How can an antibody grip a surface where greasy side chains lie among charged ones? This site on an OmpA-like domain-containing protein from Leptospira mixes leucines and phenylalanines with glutamates and arginines, so a binder has to cover hydrophobic patches while accommodating charges of both signs.

The target sequence: MVESVVYFQAGESKLEHQQILKLKEWMSPFLNQNLDSVLLVGSADRSGNLAKNRKLVKERIQNIRQVLLSLGIDSQVLQSESLEPIFGRTAEERKLFRSVGIKLSISE

The starting antibody Fv: VH: QVQLVQSGAEVKKPGASVKVSCKASGYRFGVYPLNWVRQAPGQGLEWMGLINPFFGYINYAQKLQGRVTMTTDTSTSTAYMELRSLRSDDTAVYYCARSGDGSSFAYWGQGTLVTVSS VL: DIQMTQSPSSLSASVGDRVTITCKASQNINSYLGWYQQKPGKAPKRLIYSADTLQSGVPSRFSGSGSGTEFTLTISNLQPEDFATYYCQQSDDYPFTFGQGTKLEIK

Every structure and outcome here is a prediction, and none rests on a binding measurement. Numbering runs sequentially along each chain. Antibody residues are marked VH or VL, and unmarked residues belong to the target. Each round is compared with the parent sequence, the best design up to that point.

## Round 1: Two aromatic rings

What happens with VH F54L + VL Y94D? The calculation disfavors the pair. In CDR-H2, VH F54 rests against V41 and K103, which leucine only grazes. In CDR-L3, the aspartate forms a salt bridge with R89 but gives up tyrosine's packing on F87 and R89. VH F55 also loses S43, and VH Y57 loses E93. The new salt bridge apparently cannot make up for the lost packing.

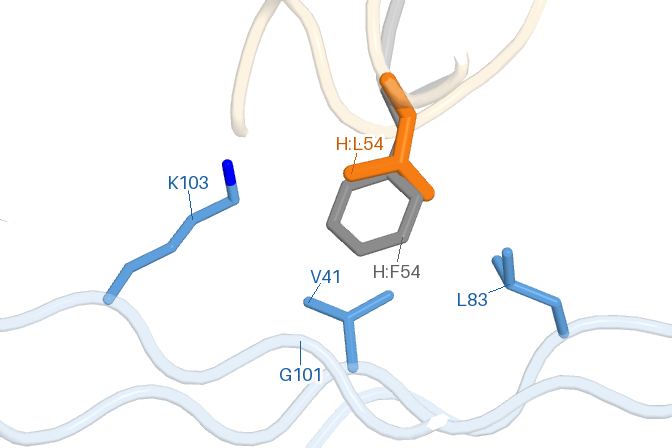
VH F54L near V41, L83, G101 and K103, with the old side chain in gray, the new one in orange and target residues in blue. Throughout, dashed lines are the polar contacts of just the one model drawn; the text follows the consensus of the predictions, so the two can differ.

## Round 2: A hydroxyl and a methylene

How does VH Y57F + VH D101E fare? It is favored, and becomes the parent sequence. The CDR-H2 ring lies against E93 with or without its hydroxyl. In CDR-H3, VH D101 sits close to the like charge of E84, whereas the longer glutamate packs against that residue, perhaps with more freedom to turn its charge away. VL Y94 also gains a hydrogen bond to the F87 backbone. Either mutation could be responsible.

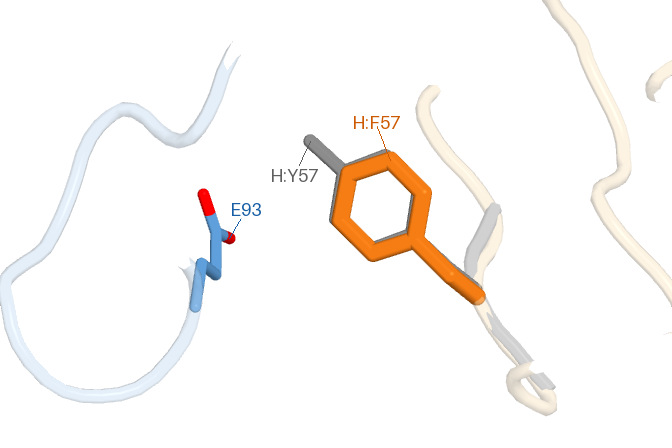
VH Y57F beside E93.

## Round 3: An amide and a phenyl ring

Does VH E101Q + VL Y94F help? The calculation disfavors it. Glutamine removes a negative charge near E84 but only brushes that residue and R54. Phenylalanine keeps the main-chain hydrogen bond to R89, yet loses both the hydrogen bond and the packing with F87. The hydroxyl may help seat the ring, although the two mutations cannot be separated.

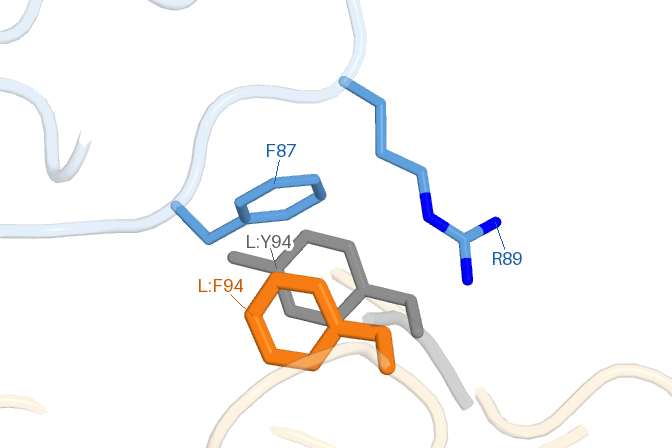
VL Y94F with F87 and R89.

## Round 4: Glycine in CDR-L3

What does VL Y94G do alone? It is strongly disfavored, and no reliable binding mode emerges. Glycine could in principle still bond to R89 through its backbone, but it has nothing to offer F87. The tyrosine side chain likely anchors this end of the interface.

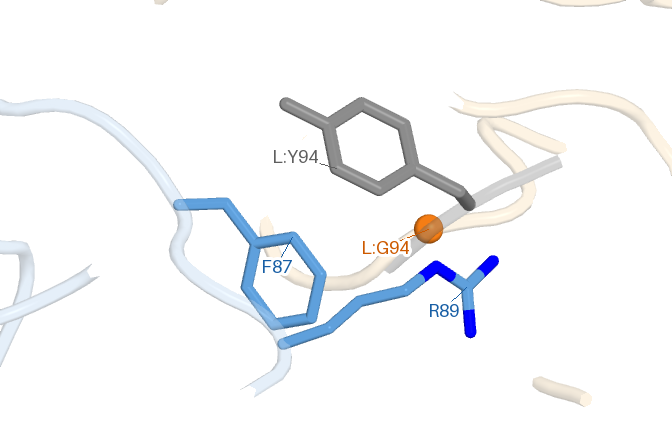
VL Y94G with F87 and R89.

## Round 5: Asparagine in CDR-H1

Can VH R28N stand in for arginine? This mutation is disfavored. Arginine lies along L39, Q79 and E81, hydrogen bonds to Q79 and forms a salt bridge with E81. Asparagine keeps only a hydrogen bond to E81, and may be too short to cover this stretch of sheet.

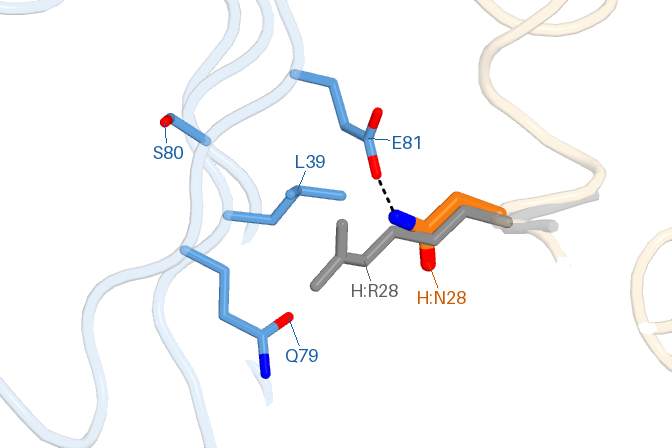
VH R28N beside L39, Q79, S80 and E81.

## Round 6: A CDR-L3 proline

What about VL P95K? The calculation disfavors it. Neither side chain touches the target consistently, but other contacts shift. VL D92 gains a salt bridge with R46 and VL Y94 reaches I86, while VL D93 loses its salt bridge with R89, VH F57 leaves E93 and VH E101 leaves E84. Proline probably holds the loop in a useful shape.

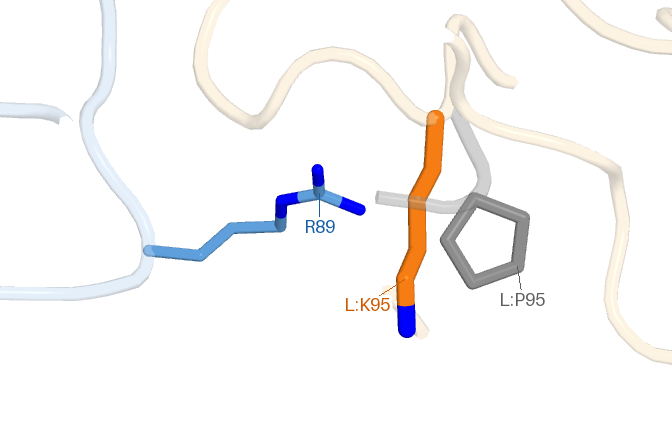
VL P95K near R89.

## Round 7: Two CDR-H1 positions

How is VH R28L + VH Y32D received? It is strongly disfavored. Leucine retains L39 but loses Q79 and E81. The tyrosine hydrogen bonds to E81 and packs on it and L83, whereas aspartate merely skims L83. E81 thus loses two partners and acquires an acidic neighbor, a plausible cause of the large drop.

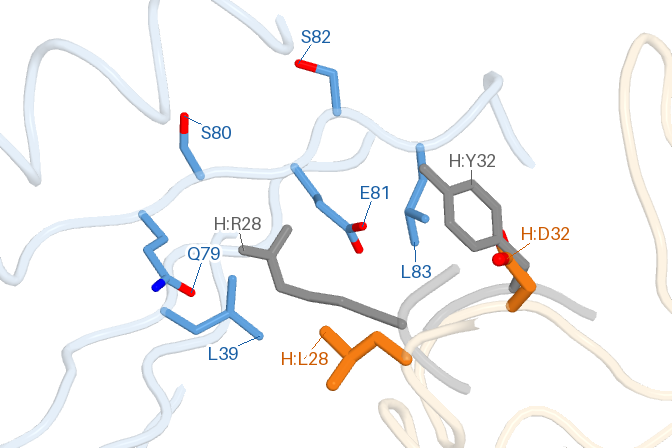
VH R28L + VH Y32D along L39, Q79, E81 and L83.

## Round 8: CDR-H1 and CDR-L1

Where does VH P33E + VL Y32F lead? The pair is favored, and both mutations enter the parent sequence. VH position 33 makes no lasting target contact before or after, and the CDR-L1 ring packs on R46 either way. VL Y94 even loses its hydrogen bond to F87. The contacts do not explain this gain.

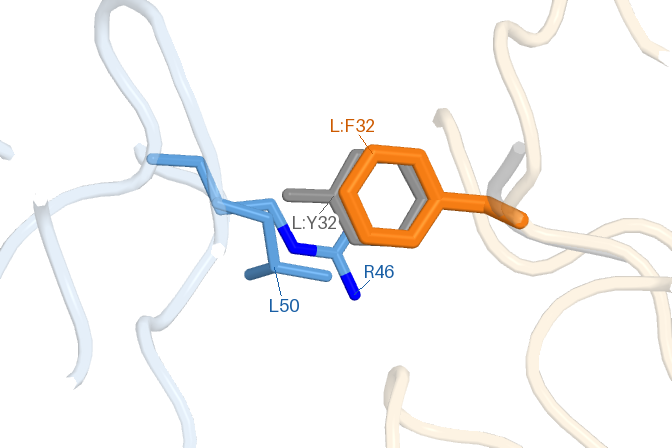
VL Y32F with R46 and L50.

## Round 9: Isoleucine in CDR-H2

What follows from VH N52I? The calculation favors it, so it is carried forward. Asparagine has no stable target contact, while isoleucine packs against I86. VH F54 also reaches G101 and VL Y94 regains its bond to F87, though VH V31 leaves E81. Pairing two hydrophobic side chains is the likely benefit, and this time the gain belongs to one mutation.

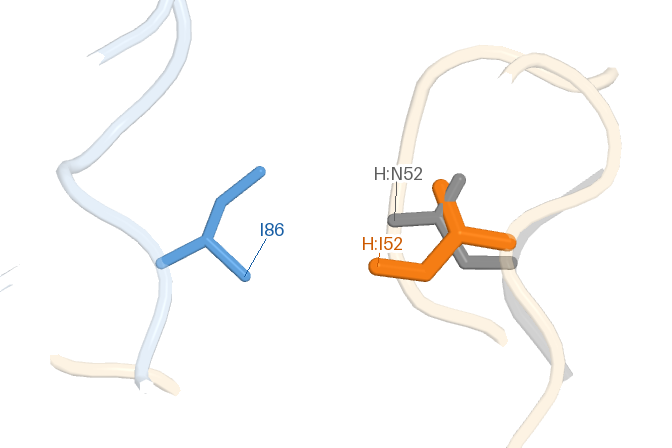
VH N52I beside I86.

## Round 10: Two aspartates

With R46 nearby, what does VH G102D + VL F32D achieve? It is strongly disfavored. The CDR-H3 glycine's backbone hydrogen bond to E84 disappears, and VH Y32 loses L83. VL F32 covers R46 and L50, but its replacement hardly reaches R46 and forms no salt bridge. The lost ring and the extra negative charge near E84 may both contribute.

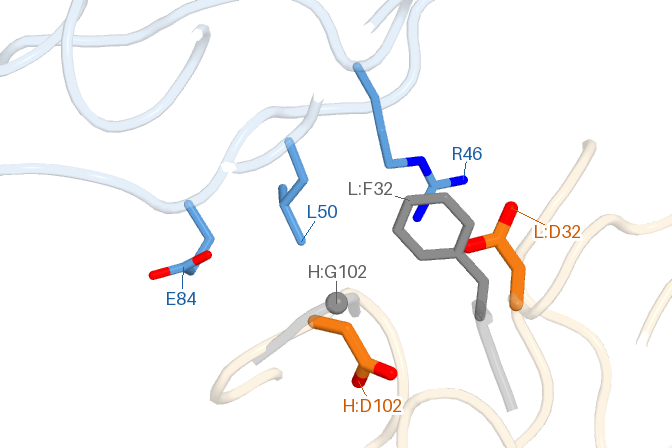
VH G102D + VL F32D around R46, L50 and E84.

## Round 11: Asparagine with tyrosine

How does VH R28N + VH F57Y compare? The calculation disfavors this combination. Tyrosine keeps the packing on E93 and F97 and adds a hydrogen bond to E93. Asparagine bonds to and packs on E81, but loses L39, Q79 and the salt bridge. Since VH R28N is also disfavored alone, the result says little against tyrosine.

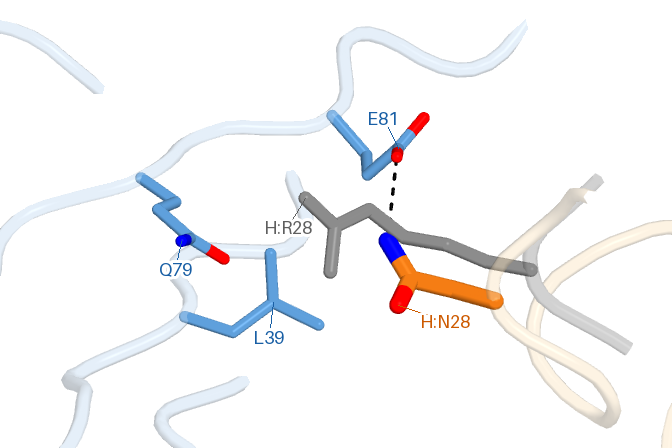
VH R28N with L39, Q79 and E81.

## Round 12: CDR-H2 and CDR-H3

What comes of VH F55D + VH G102Y? The pair is strongly disfavored, and the model cannot place the antibody with confidence. In the parent sequence, VH F55 nestles among L83, I86, L96 and F97, where burying a carboxylate should be costly. Tyrosine may also crowd the spot where glycine bonds to E84, so the cause remains uncertain.

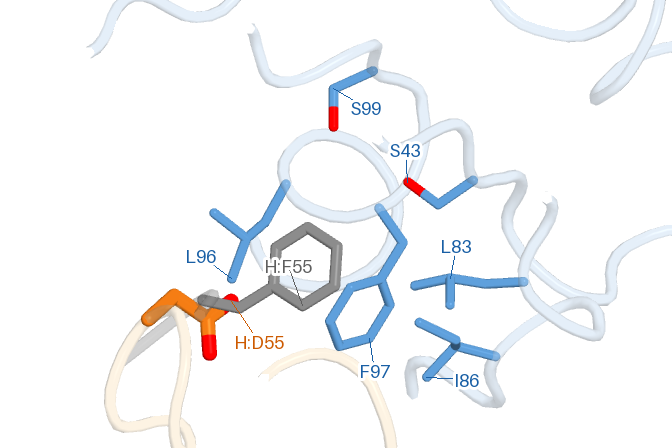
VH F55D, laid onto the parent's pose, among L83, I86, L96 and F97.

## Round 13: Removing and adding serine

Does VH S103G + VL D52S matter? The calculation is essentially indifferent, and the parent sequence stays. Glycine loses serine's hydrogen bond to R46 and only brushes R46 and E84. VL position 52, in CDR-L2, has no persistent contact in either form. The hydrogen bond seems dispensable, unless the second mutation offsets its loss.

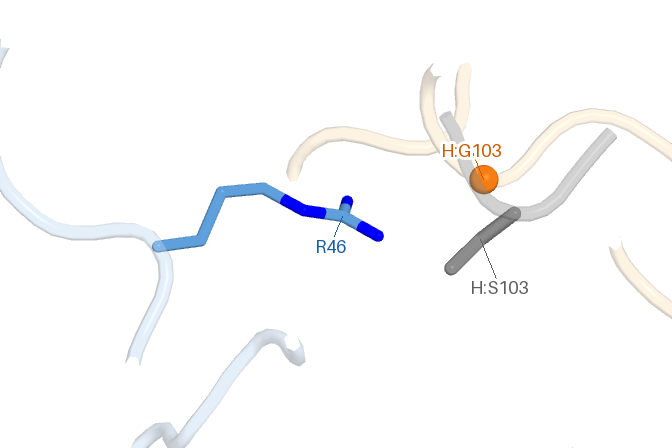
VH S103G beside R46.

## Round 14: The two CDR3 loops

What is the effect of VH G102N + VL D92G? It is favored, and both mutations are kept. Asparagine gives up the backbone bond to E84 and lightly touches R46, L50, R54 and E84. VL position 92 only grazes R46 and F87, before and after, while VL F32 loses L50. These contacts leave the gain unexplained, but they suggest that the E84 bond is not essential.

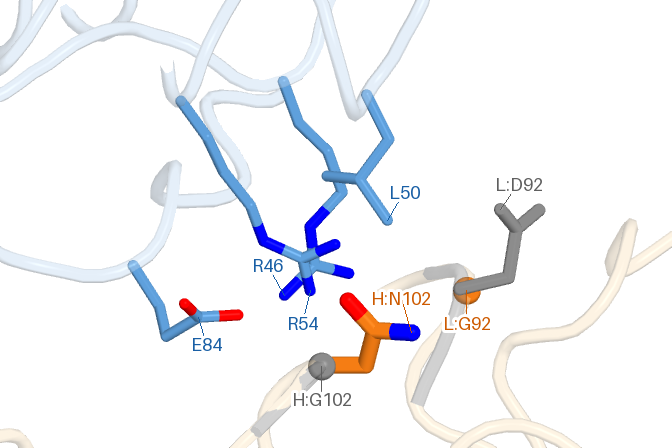
VH G102N + VL D92G near R46, L50, R54 and E84.

## Round 15: Larger side chains

How does VH E101Y + VL Y94W turn out? The calculation strongly disfavors it. The new tyrosine packs on E84, which glutamate now only skims. Tryptophan spreads over F87, R89 and E93 and keeps the backbone bond to R89, but lacks the hydrogen bond to F87. VL F32 regains L50, while VH I52 loses I86. The added bulk may disturb the fit, despite the broader contact.

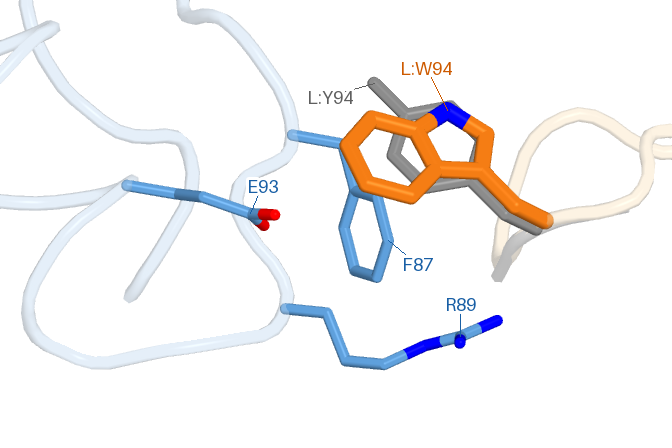
VL Y94W with F87, R89 and E93.

## Round 16: Histidine in CDR-H1

What does VH R28H change? It is neither favored nor disfavored to any clear degree, so arginine stays. Histidine loses the Q79 hydrogen bond and the E81 salt bridge, yet still packs on L39 and E81. Asparagine misses L39 both times it is tried, so covering these two residues may matter more than charge.

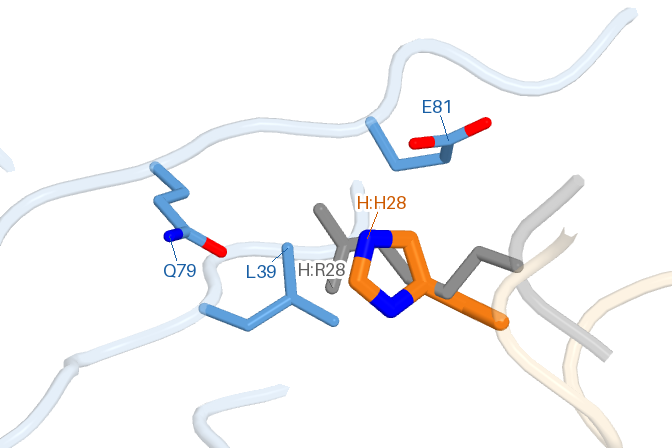
VH R28H beside L39, Q79 and E81.

## What the target asks of a binder

The best design comes from round 14 and carries VH P33E + N52I + Y57F + D101E + G102N and VL Y32F + D92G. The calculation strongly favors it over the start and models its interface with confidence.

Its sequence: VH: QVQLVQSGAEVKKPGASVKVSCKASGYRFGVYELNWVRQAPGQGLEWMGLIIPFFGFINYAQKLQGRVTMTTDTSTSTAYMELRSLRSDDTAVYYCARSGENSSFAYWGQGTLVTVSS VL: DIQMTQSPSSLSASVGDRVTITCKASQNINSFLGWYQQKPGKAPKRLIYSADTLQSGVPSRFSGSGSGTEFTLTISNLQPEDFATYYCQQSGDYPFTFGQGTKLEIK

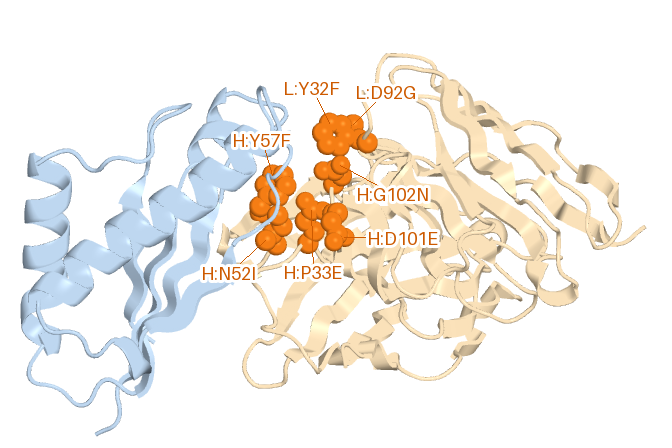
The final complex, with the target in pale blue, the antibody in pale orange and the side chains that differ from the start as orange spheres.

The predictions favor a hydrophobic CDR-H2: VH I52 against I86, VH F54 on V41 and K103, VH F55 among L83, I86, L96 and F97, and a ring at VH position 57 over E93 and F97. On the sheet, they favor arginine or histidine at VH position 28 to cover L39 and E81, with VH Y32 bonding to E81. In the light chain, they favor a ring at VL position 32 against R46 and tyrosine at VL position 94 against F87, while VL D93 pairs with R89 and VL P95 likely supports the loop.

The calculation disfavors every variant that trades an interface ring for aspartate, even beside an arginine, although each carries a second mutation. It also argues against stripping the side chain from VL Y94, putting lysine at VL position 95, shortening VH R28 to asparagine, and enlarging VH E101 and VL Y94 together.